Antibody recognition of the PABC domain of human polyadenylate-binding protein 3

The target was the PABC domain of human polyadenylate-binding protein 3, a small helical domain. Its binding site lay across neighboring helices, where glycines and nonpolar side chains formed a surface bordered by polar and charged residues. The binder was an antibody Fv. Every structure and every effect on binding described here came from computation, not from experiment.

Target sequence: QETLTASRLASAPPQKQKQMLGERLFPLIQAMHPTLAGKITGMLLEIDNSELLYMLESPESLRSKVDEAVAVLQAHQA

Starting antibody: VH: QVQLQESGPGLVKPSQTLSLTCSFSGFDLSDSGLVAGWIRQPSGKGLEWLAHIDPTDKDEYNPSLKSRLTISKDTSKNQVSLKITSVTAADTAVYFCARNNVFLFSFPSWGQGTLVTVSS VL: DIQMTQSTSSLSASVGDRVTITCRASQSIFFFFNWYQQKPGKAVKLLIYWAKRVSSGVPSRFSGSGSGTDYTLTISSLQQEDFATYFCQQGFDVPLTFGQGTKLEIK

Residues are numbered sequentially along each chain, and those of the antibody are marked heavy or light. At the start, heavy F103 in CDR-H3 lay against target Q19, G22, E23, F26, G38, T41 and L45, while heavy N101 hydrogen-bonded to target Q19. Light F30, F32, W50 and F92 covered a patch including target K39, G42, M43 and H76. Salt bridges joined light K52 and R53 to target E46, and light D93 to target K39. Each variant was compared with the parent sequence, meaning the best design up to that point.

1. As far as predicted binding went, heavy V102L was detrimental. The valine, in CDR-H3, had rested against target F26, whereas the leucine variant could not be placed reliably on the target. Leucine is longer and branches farther from the backbone, so it may have fitted this spot less well. The valine was retained.

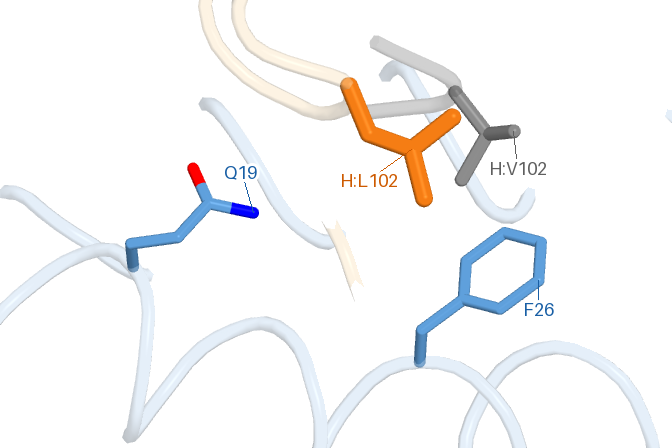
Heavy V102L near target Q19 and F26, with the old side chain in gray, the new one in orange and the target residues in blue. These views use one predicted model apiece and draw its polar contacts as dashes; the text counts only contacts that most of the models share.

2. Light F32E was predicted to weaken affinity greatly and was discarded. This CDR-L1 phenylalanine had covered target K39, G42 and M43, and no dependable arrangement of the complex emerged with glutamate. A carboxylate can pair with lysine, but it was probably a poor substitute for a broad ring against methionine and the hydrocarbon part of the lysine.

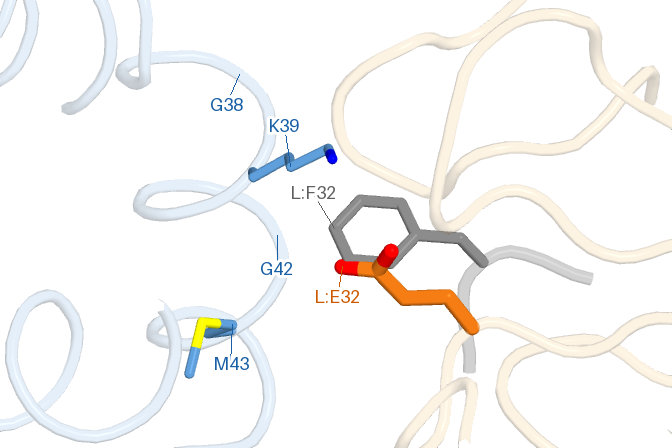
Light F32E with target G38, K39, G42 and M43.

3. The computed change in binding for light F32Y + Y49R + R53K was a large decrease. In the parent sequence, light F32 touched target K39, G42 and M43, and light Y49, in the framework, hydrogen-bonded to the backbone of target Q15. Light R53, in CDR-L2, paired with target E46 while lying against the like-charged target K18. The variant's placement was uncertain, and the loss could not be assigned to one edit. None was kept.

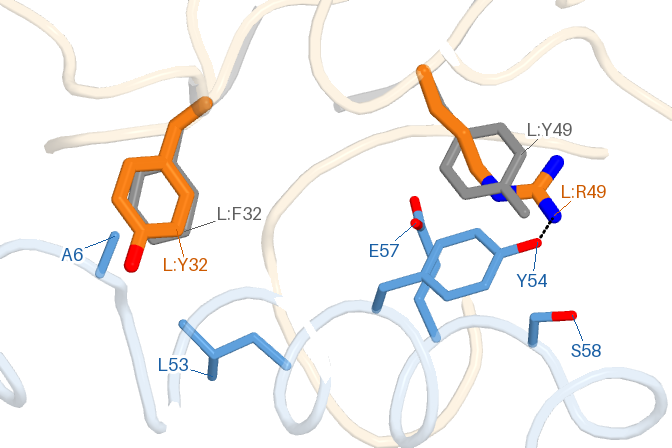
Light F32Y + Y49R, with the old binder overlaid on the new pose, beside target A6, L53, Y54, E57 and S58.

4. For modelled binding, heavy S32T + heavy F105I + light F31K was roughly neutral. Light K31, in CDR-L1, made a salt bridge with target E46 where phenylalanine had made no lasting contact. In CDR-H3, heavy I105 gave up the phenylalanine's contact with target G38, and heavy position 32 had no steady partner in either form. Gain and loss may have cancelled, and the parent sequence stood.

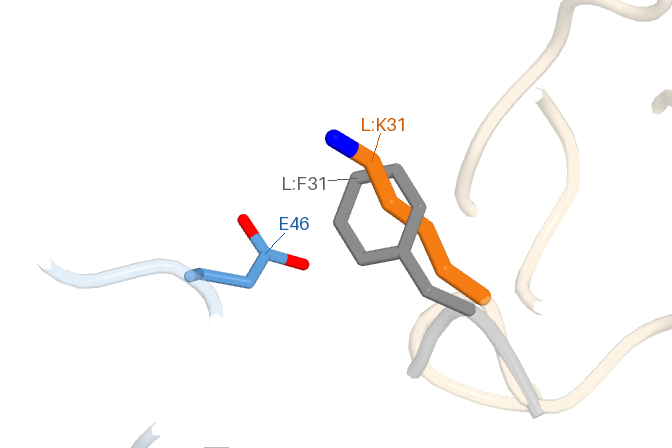
Light F31K with target E46.

5. Heavy S32T + heavy L34V + light V54L was predicted to improve affinity, and all three edits were carried forward. In CDR-H1, heavy T32 now grazed target E23, while heavy position 34 remained without a steady contact. Light position 54, in CDR-L2, only brushed target Q15 before and after. Elsewhere, light F31 settled against target G42 and M43, but heavy N101 lost its hydrogen bond and heavy F103 drew away from target Q19 and G38. These contacts did not explain the gain.

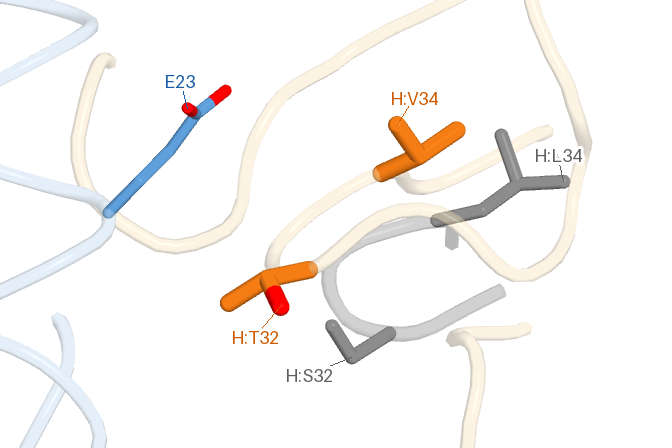
Heavy S32T + L34V with target E23.

6. Heavy L104F brought an increase in computed binding and entered the parent sequence. The CDR-H3 leucine had made no consistent contact, whereas phenylalanine reached target L45, plausibly burying more nonpolar surface. Heavy N101 and F103 also regained their contacts with target Q19. Light Q27 replaced light S28 as a hydrogen-bond partner of target H76, and light F31 withdrew from target G42 and M43.

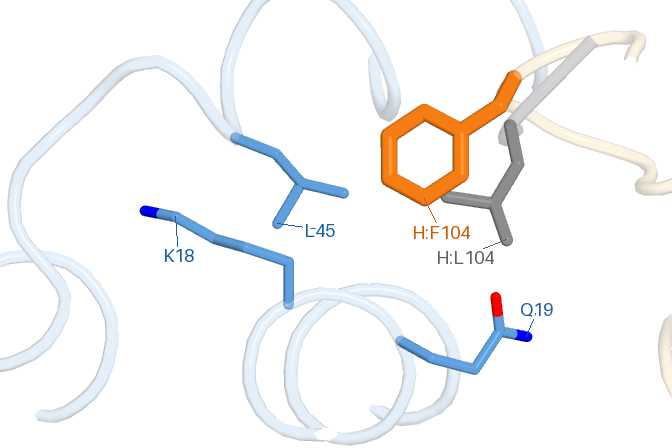
Heavy L104F with target K18, Q19 and L45.

7. In terms of predicted binding, heavy F103V was strongly detrimental. The ring had spanned target Q19, G22, E23, F26 and T41, and without it the antibody had no well-defined position. Glycine leaves room on a helix surface for a flat aromatic group, and valine was probably too short to fill the space over target G22. Phenylalanine stayed.

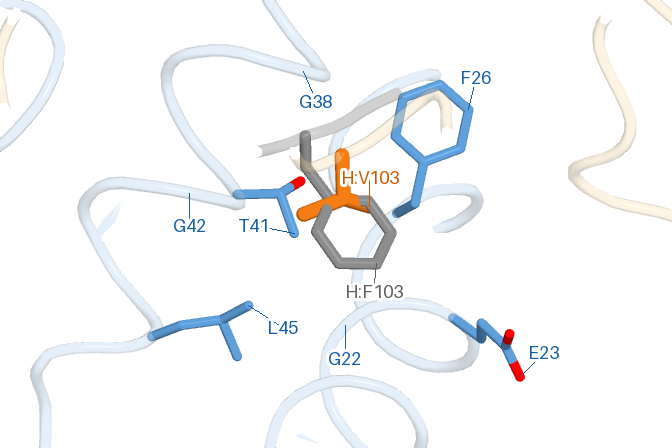
Heavy F103V with target G22, E23, F26, G38, T41, G42 and L45.

8. Heavy N101Q weakened the modelled affinity and was not adopted. Asparagine had hydrogen-bonded to target Q19, but glutamine merely leaned against it. Other contacts also lapsed, including the bond from light Q27 to target H76. Both side chains end in an amide, so the extra methylene probably carried that group out of bonding position.

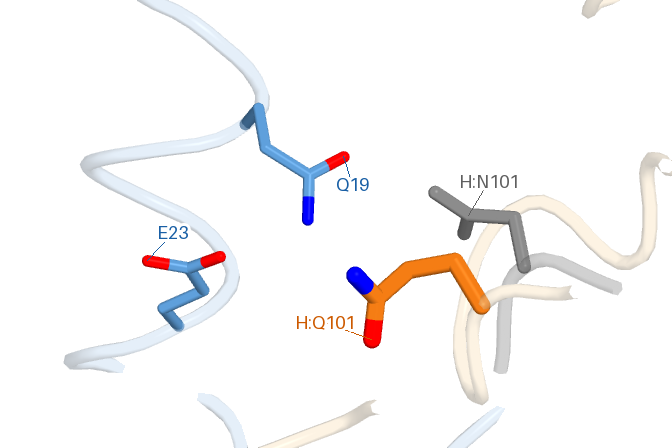
Heavy N101Q with target Q19 and E23.

9. For heavy G33R + heavy F105I + light F31K + light F92D, the computed result was a large increase in binding. Two positions that had lacked steady contacts formed salt bridges: heavy R33, in CDR-H1, with target E23, and light K31 with target E46. In CDR-L3, light D92 gave up the ring's packing against target K39 and L73, but kept the backbone hydrogen bond to target K39 and added a hydrogen bond to target H76, which it still touched. Heavy I105 lost the contacts with target G38 and K39. Better polar complementarity was a plausible cause of the gain. Heavy F105I and light F31K had appeared in the neutral variant 4, which hinted at a role for the other two edits, but the background differed and neither was isolated. All four were carried forward.

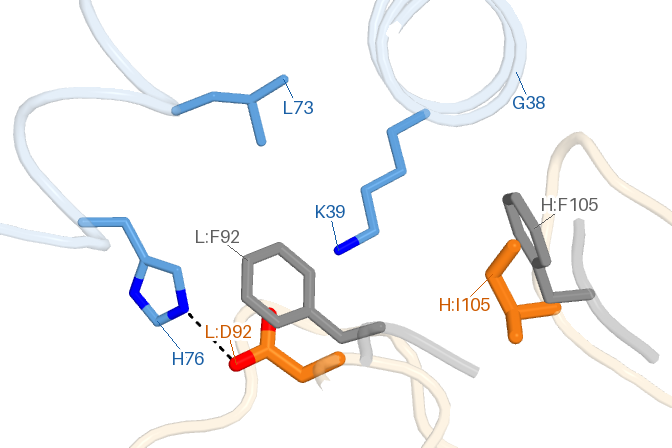
Light F92D + heavy F105I with target G38, K39, L73 and H76.

10. As far as expected binding went, heavy F103V was severely detrimental in this parent sequence too, and was dropped. Valine still touched target F26 and T41 but no longer reached target Q19, G22 or E23. The salt bridge of heavy R33 and the hydrogen bond of heavy N101 also disappeared, suggesting that the ring helped to position nearby polar contacts as well as burying surface itself.

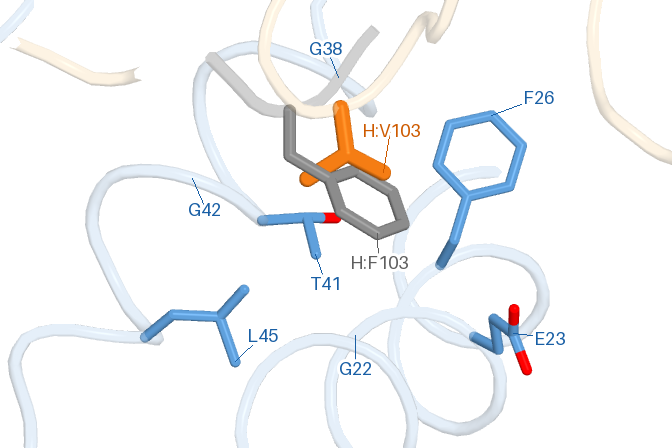
Heavy F103V among target G22, E23, F26, G38, T41, G42 and L45.

11. Heavy N101S was predicted to weaken affinity sharply, so asparagine remained. Serine scarcely reached target Q19 and made no hydrogen bond to it, and light K31 lost its salt bridge with target E46. Since the longer glutamine had also lost the hydrogen bond, the position appeared to need a polar group at a particular distance from the backbone.

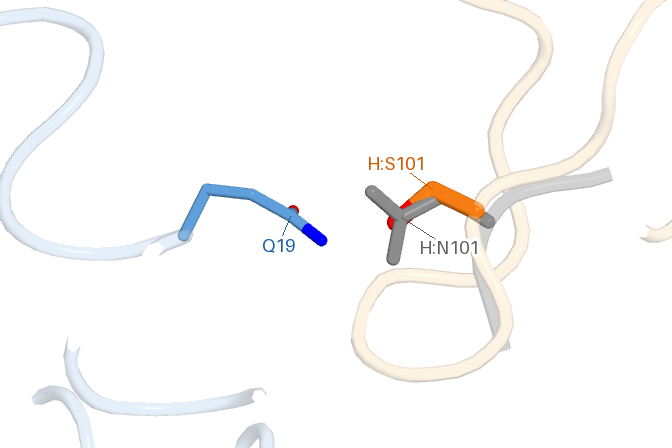
Heavy N101S with target Q19.

12. The modelled effect of heavy V35T + light S55E + light G91N was a large decrease in binding, and the set was rejected. Heavy position 35, in CDR-H1, and light position 55, in CDR-L2, had no stable target contact before or after. Light position 91, in CDR-L3, only skimmed target K39 in both forms. However, target E46 lost its salt bridge with light K31 and its hydrogen bond with light W50. An indirect shift of the loops was possible, but the edited residues' own contacts offered no explanation.

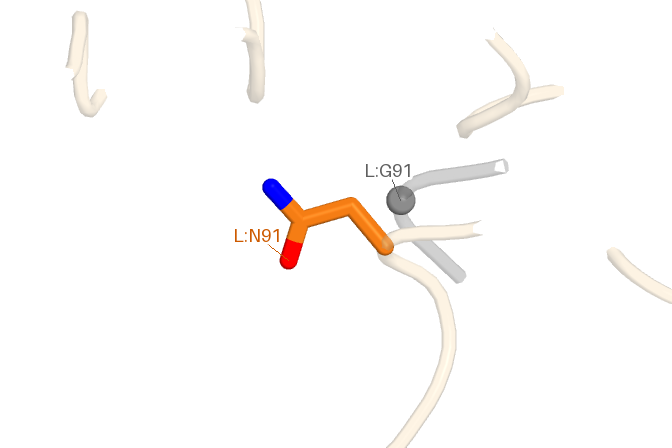
Light G91N, with no target residue near enough to be drawn.

13. For predicted binding, heavy R33T + heavy N101S + heavy F103V + light F30L was highly detrimental. Heavy T33 lost the salt bridge to target E23, heavy S101 lost the bond to target Q19, and heavy V103 retained only target T41. Light L30, in CDR-L1, kept target H76 but released target M43 and V72. Heavy N101S and F103V had each been damaging alone and could have accounted for the result, so it said little about the other two edits. The parent sequence was unchanged.

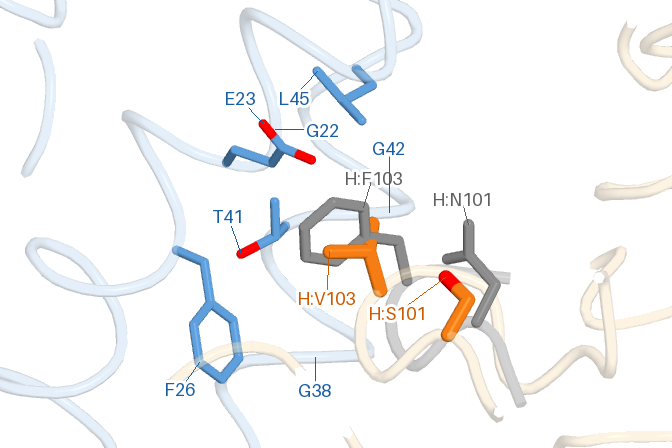
Heavy F103V + N101S with target G22, E23, F26, G38, T41, G42 and L45.

14. Light F32D greatly weakened the computed affinity and was set aside. Aspartate formed a salt bridge with target K39, against which the ring had lain, but light D92 lost its hydrogen bonds to target K39 and H76. Together with the glutamate in variant 2, this suggested that an ion pair here could not repay the cost of removing the ring and stripping water from a carboxylate.

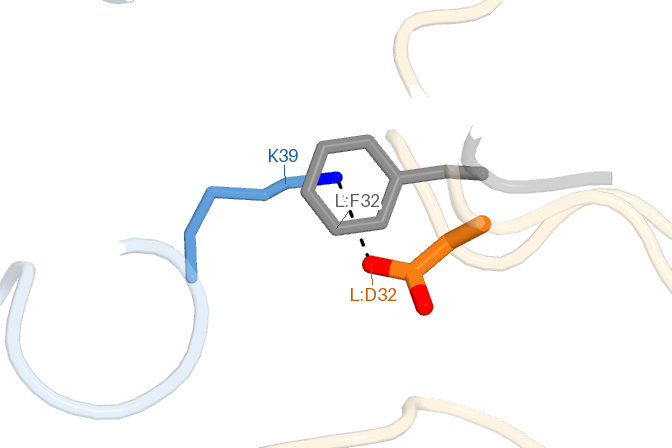
Light F32D with target K39.

15. Heavy T56N produced essentially no change in predicted binding. Threonine and asparagine at this CDR-H2 position both made only glancing contact with target Q30, as might be expected of a tolerant site at the edge of the interface. New contacts elsewhere, with target Q15 and E46, brought no clear advantage, and threonine was kept.

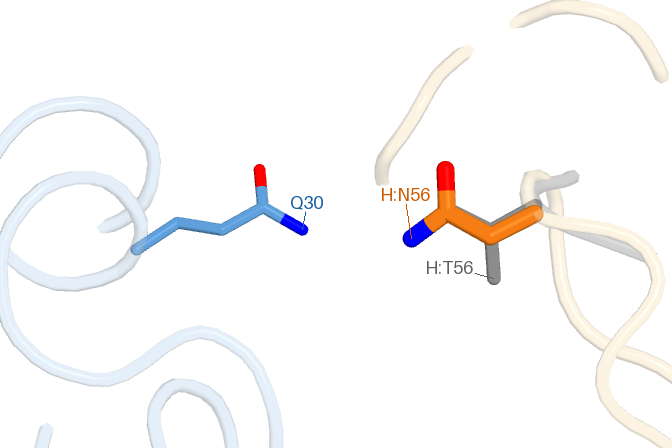
Heavy T56N with target Q30.

16. As far as modelled binding went, light F30L alone was slightly beneficial and joined the parent sequence. Leucine preserved the phenylalanine's contacts with target V72 and H76 while losing that with target M43. A smaller nonpolar side chain apparently sufficed, although the contacts did not show why it did better. Any such benefit had been masked by the accompanying edits in variant 13.

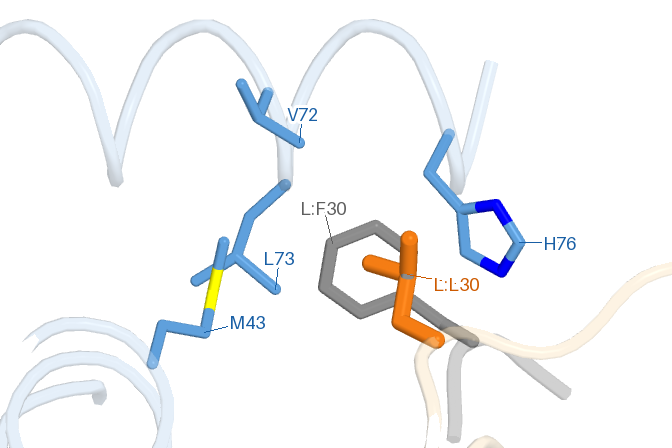
Light F30L with target M43, V72, L73 and H76.

17. Heavy N100L was predicted to improve affinity slightly and was carried forward. Neither residue at this CDR-H3 position engaged the target steadily, so no contact accounted for the difference. Leucine may have helped to support the loop from within the antibody.

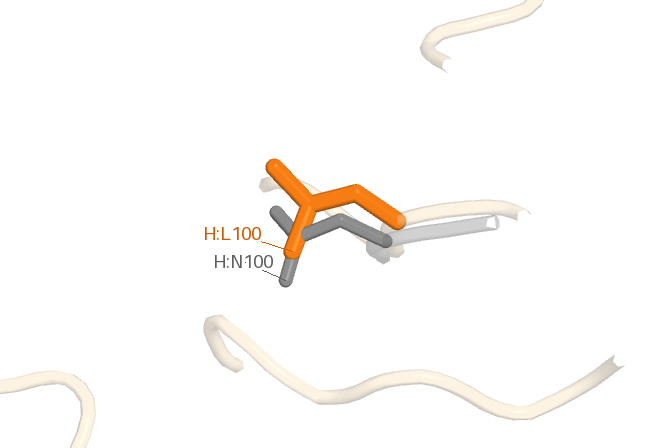
Heavy N100L, with no target residue close enough to be shown.

18. The computed change for heavy F103Y + light R53I + light G91W was a large decrease in binding. Tyrosine retained contact with target G22, E23, F26 and T41 but not with target Q19, which also lost its hydrogen bond to heavy N101. Light R53 had by then only brushed target K18, L45 and E46, and isoleucine brushed the first alone. Light W91, despite its bulk, touched target K39 as faintly as glycine had. The added hydroxyl or the tryptophan may have disturbed the fit, but the edits were not separated, and none was kept.

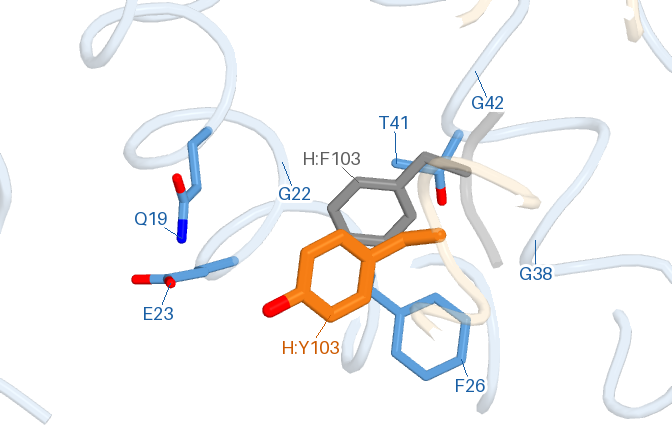
Heavy F103Y with target Q19, G22, E23, F26, G38, T41 and G42.

The best design overall was variant 17, which had a confidently modelled interface and was predicted to bind far better than the starting antibody. It carried heavy S32T + G33R + L34V + N100L + L104F + F105I and light F30L + F31K + V54L + F92D.

Final antibody: VH: QVQLQESGPGLVKPSQTLSLTCSFSGFDLSDTRVVAGWIRQPSGKGLEWLAHIDPTDKDEYNPSLKSRLTISKDTSKNQVSLKITSVTAADTAVYFCARLNVFFISFPSWGQGTLVTVSS VL: DIQMTQSTSSLSASVGDRVTITCRASQSILKFFNWYQQKPGKAVKLLIYWAKRLSSGVPSRFSGSGSGTDYTLTISSLQQEDFATYFCQQGDDVPLTFGQGTKLEIK

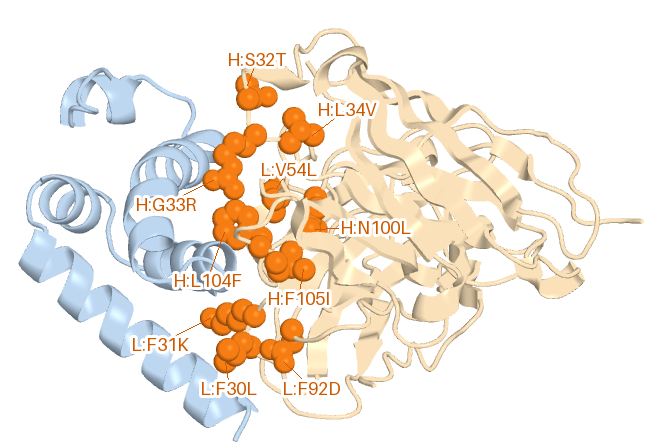
The whole final complex, with the target in pale blue, the antibody in pale orange and the side chains that differ from the start as orange spheres.

The predictions favored a binder that laid aromatic rings over the target's glycines and their neighbors. Heavy F103 covered the surface around target G22 and F26, heavy F104 met target G42 and L45, and light F32 rested on target K39. Light W50, which was never varied, covered target G42, M43 and E46. Beside these rings, valine was preferred to leucine at heavy 102, and leucine was slightly preferred to phenylalanine at light 30, next to target H76.

Around this core, the predictions favored well-placed polar groups, most clearly asparagine at heavy 101 for target Q19. Light K31, paired with target E46, and light D92, bonded to target K39 and H76, were favored as part of a set with heavy R33 and I105. In the final model, heavy I105 touched target K39 and heavy R33 lay against target F26, so the arginine's earlier salt bridge with target E23 was not a constant feature. The changes to avoid, by these predictions, were shrinking heavy F103, lengthening or shortening heavy N101, and placing an acidic residue at light 32, even where it offered a new salt bridge.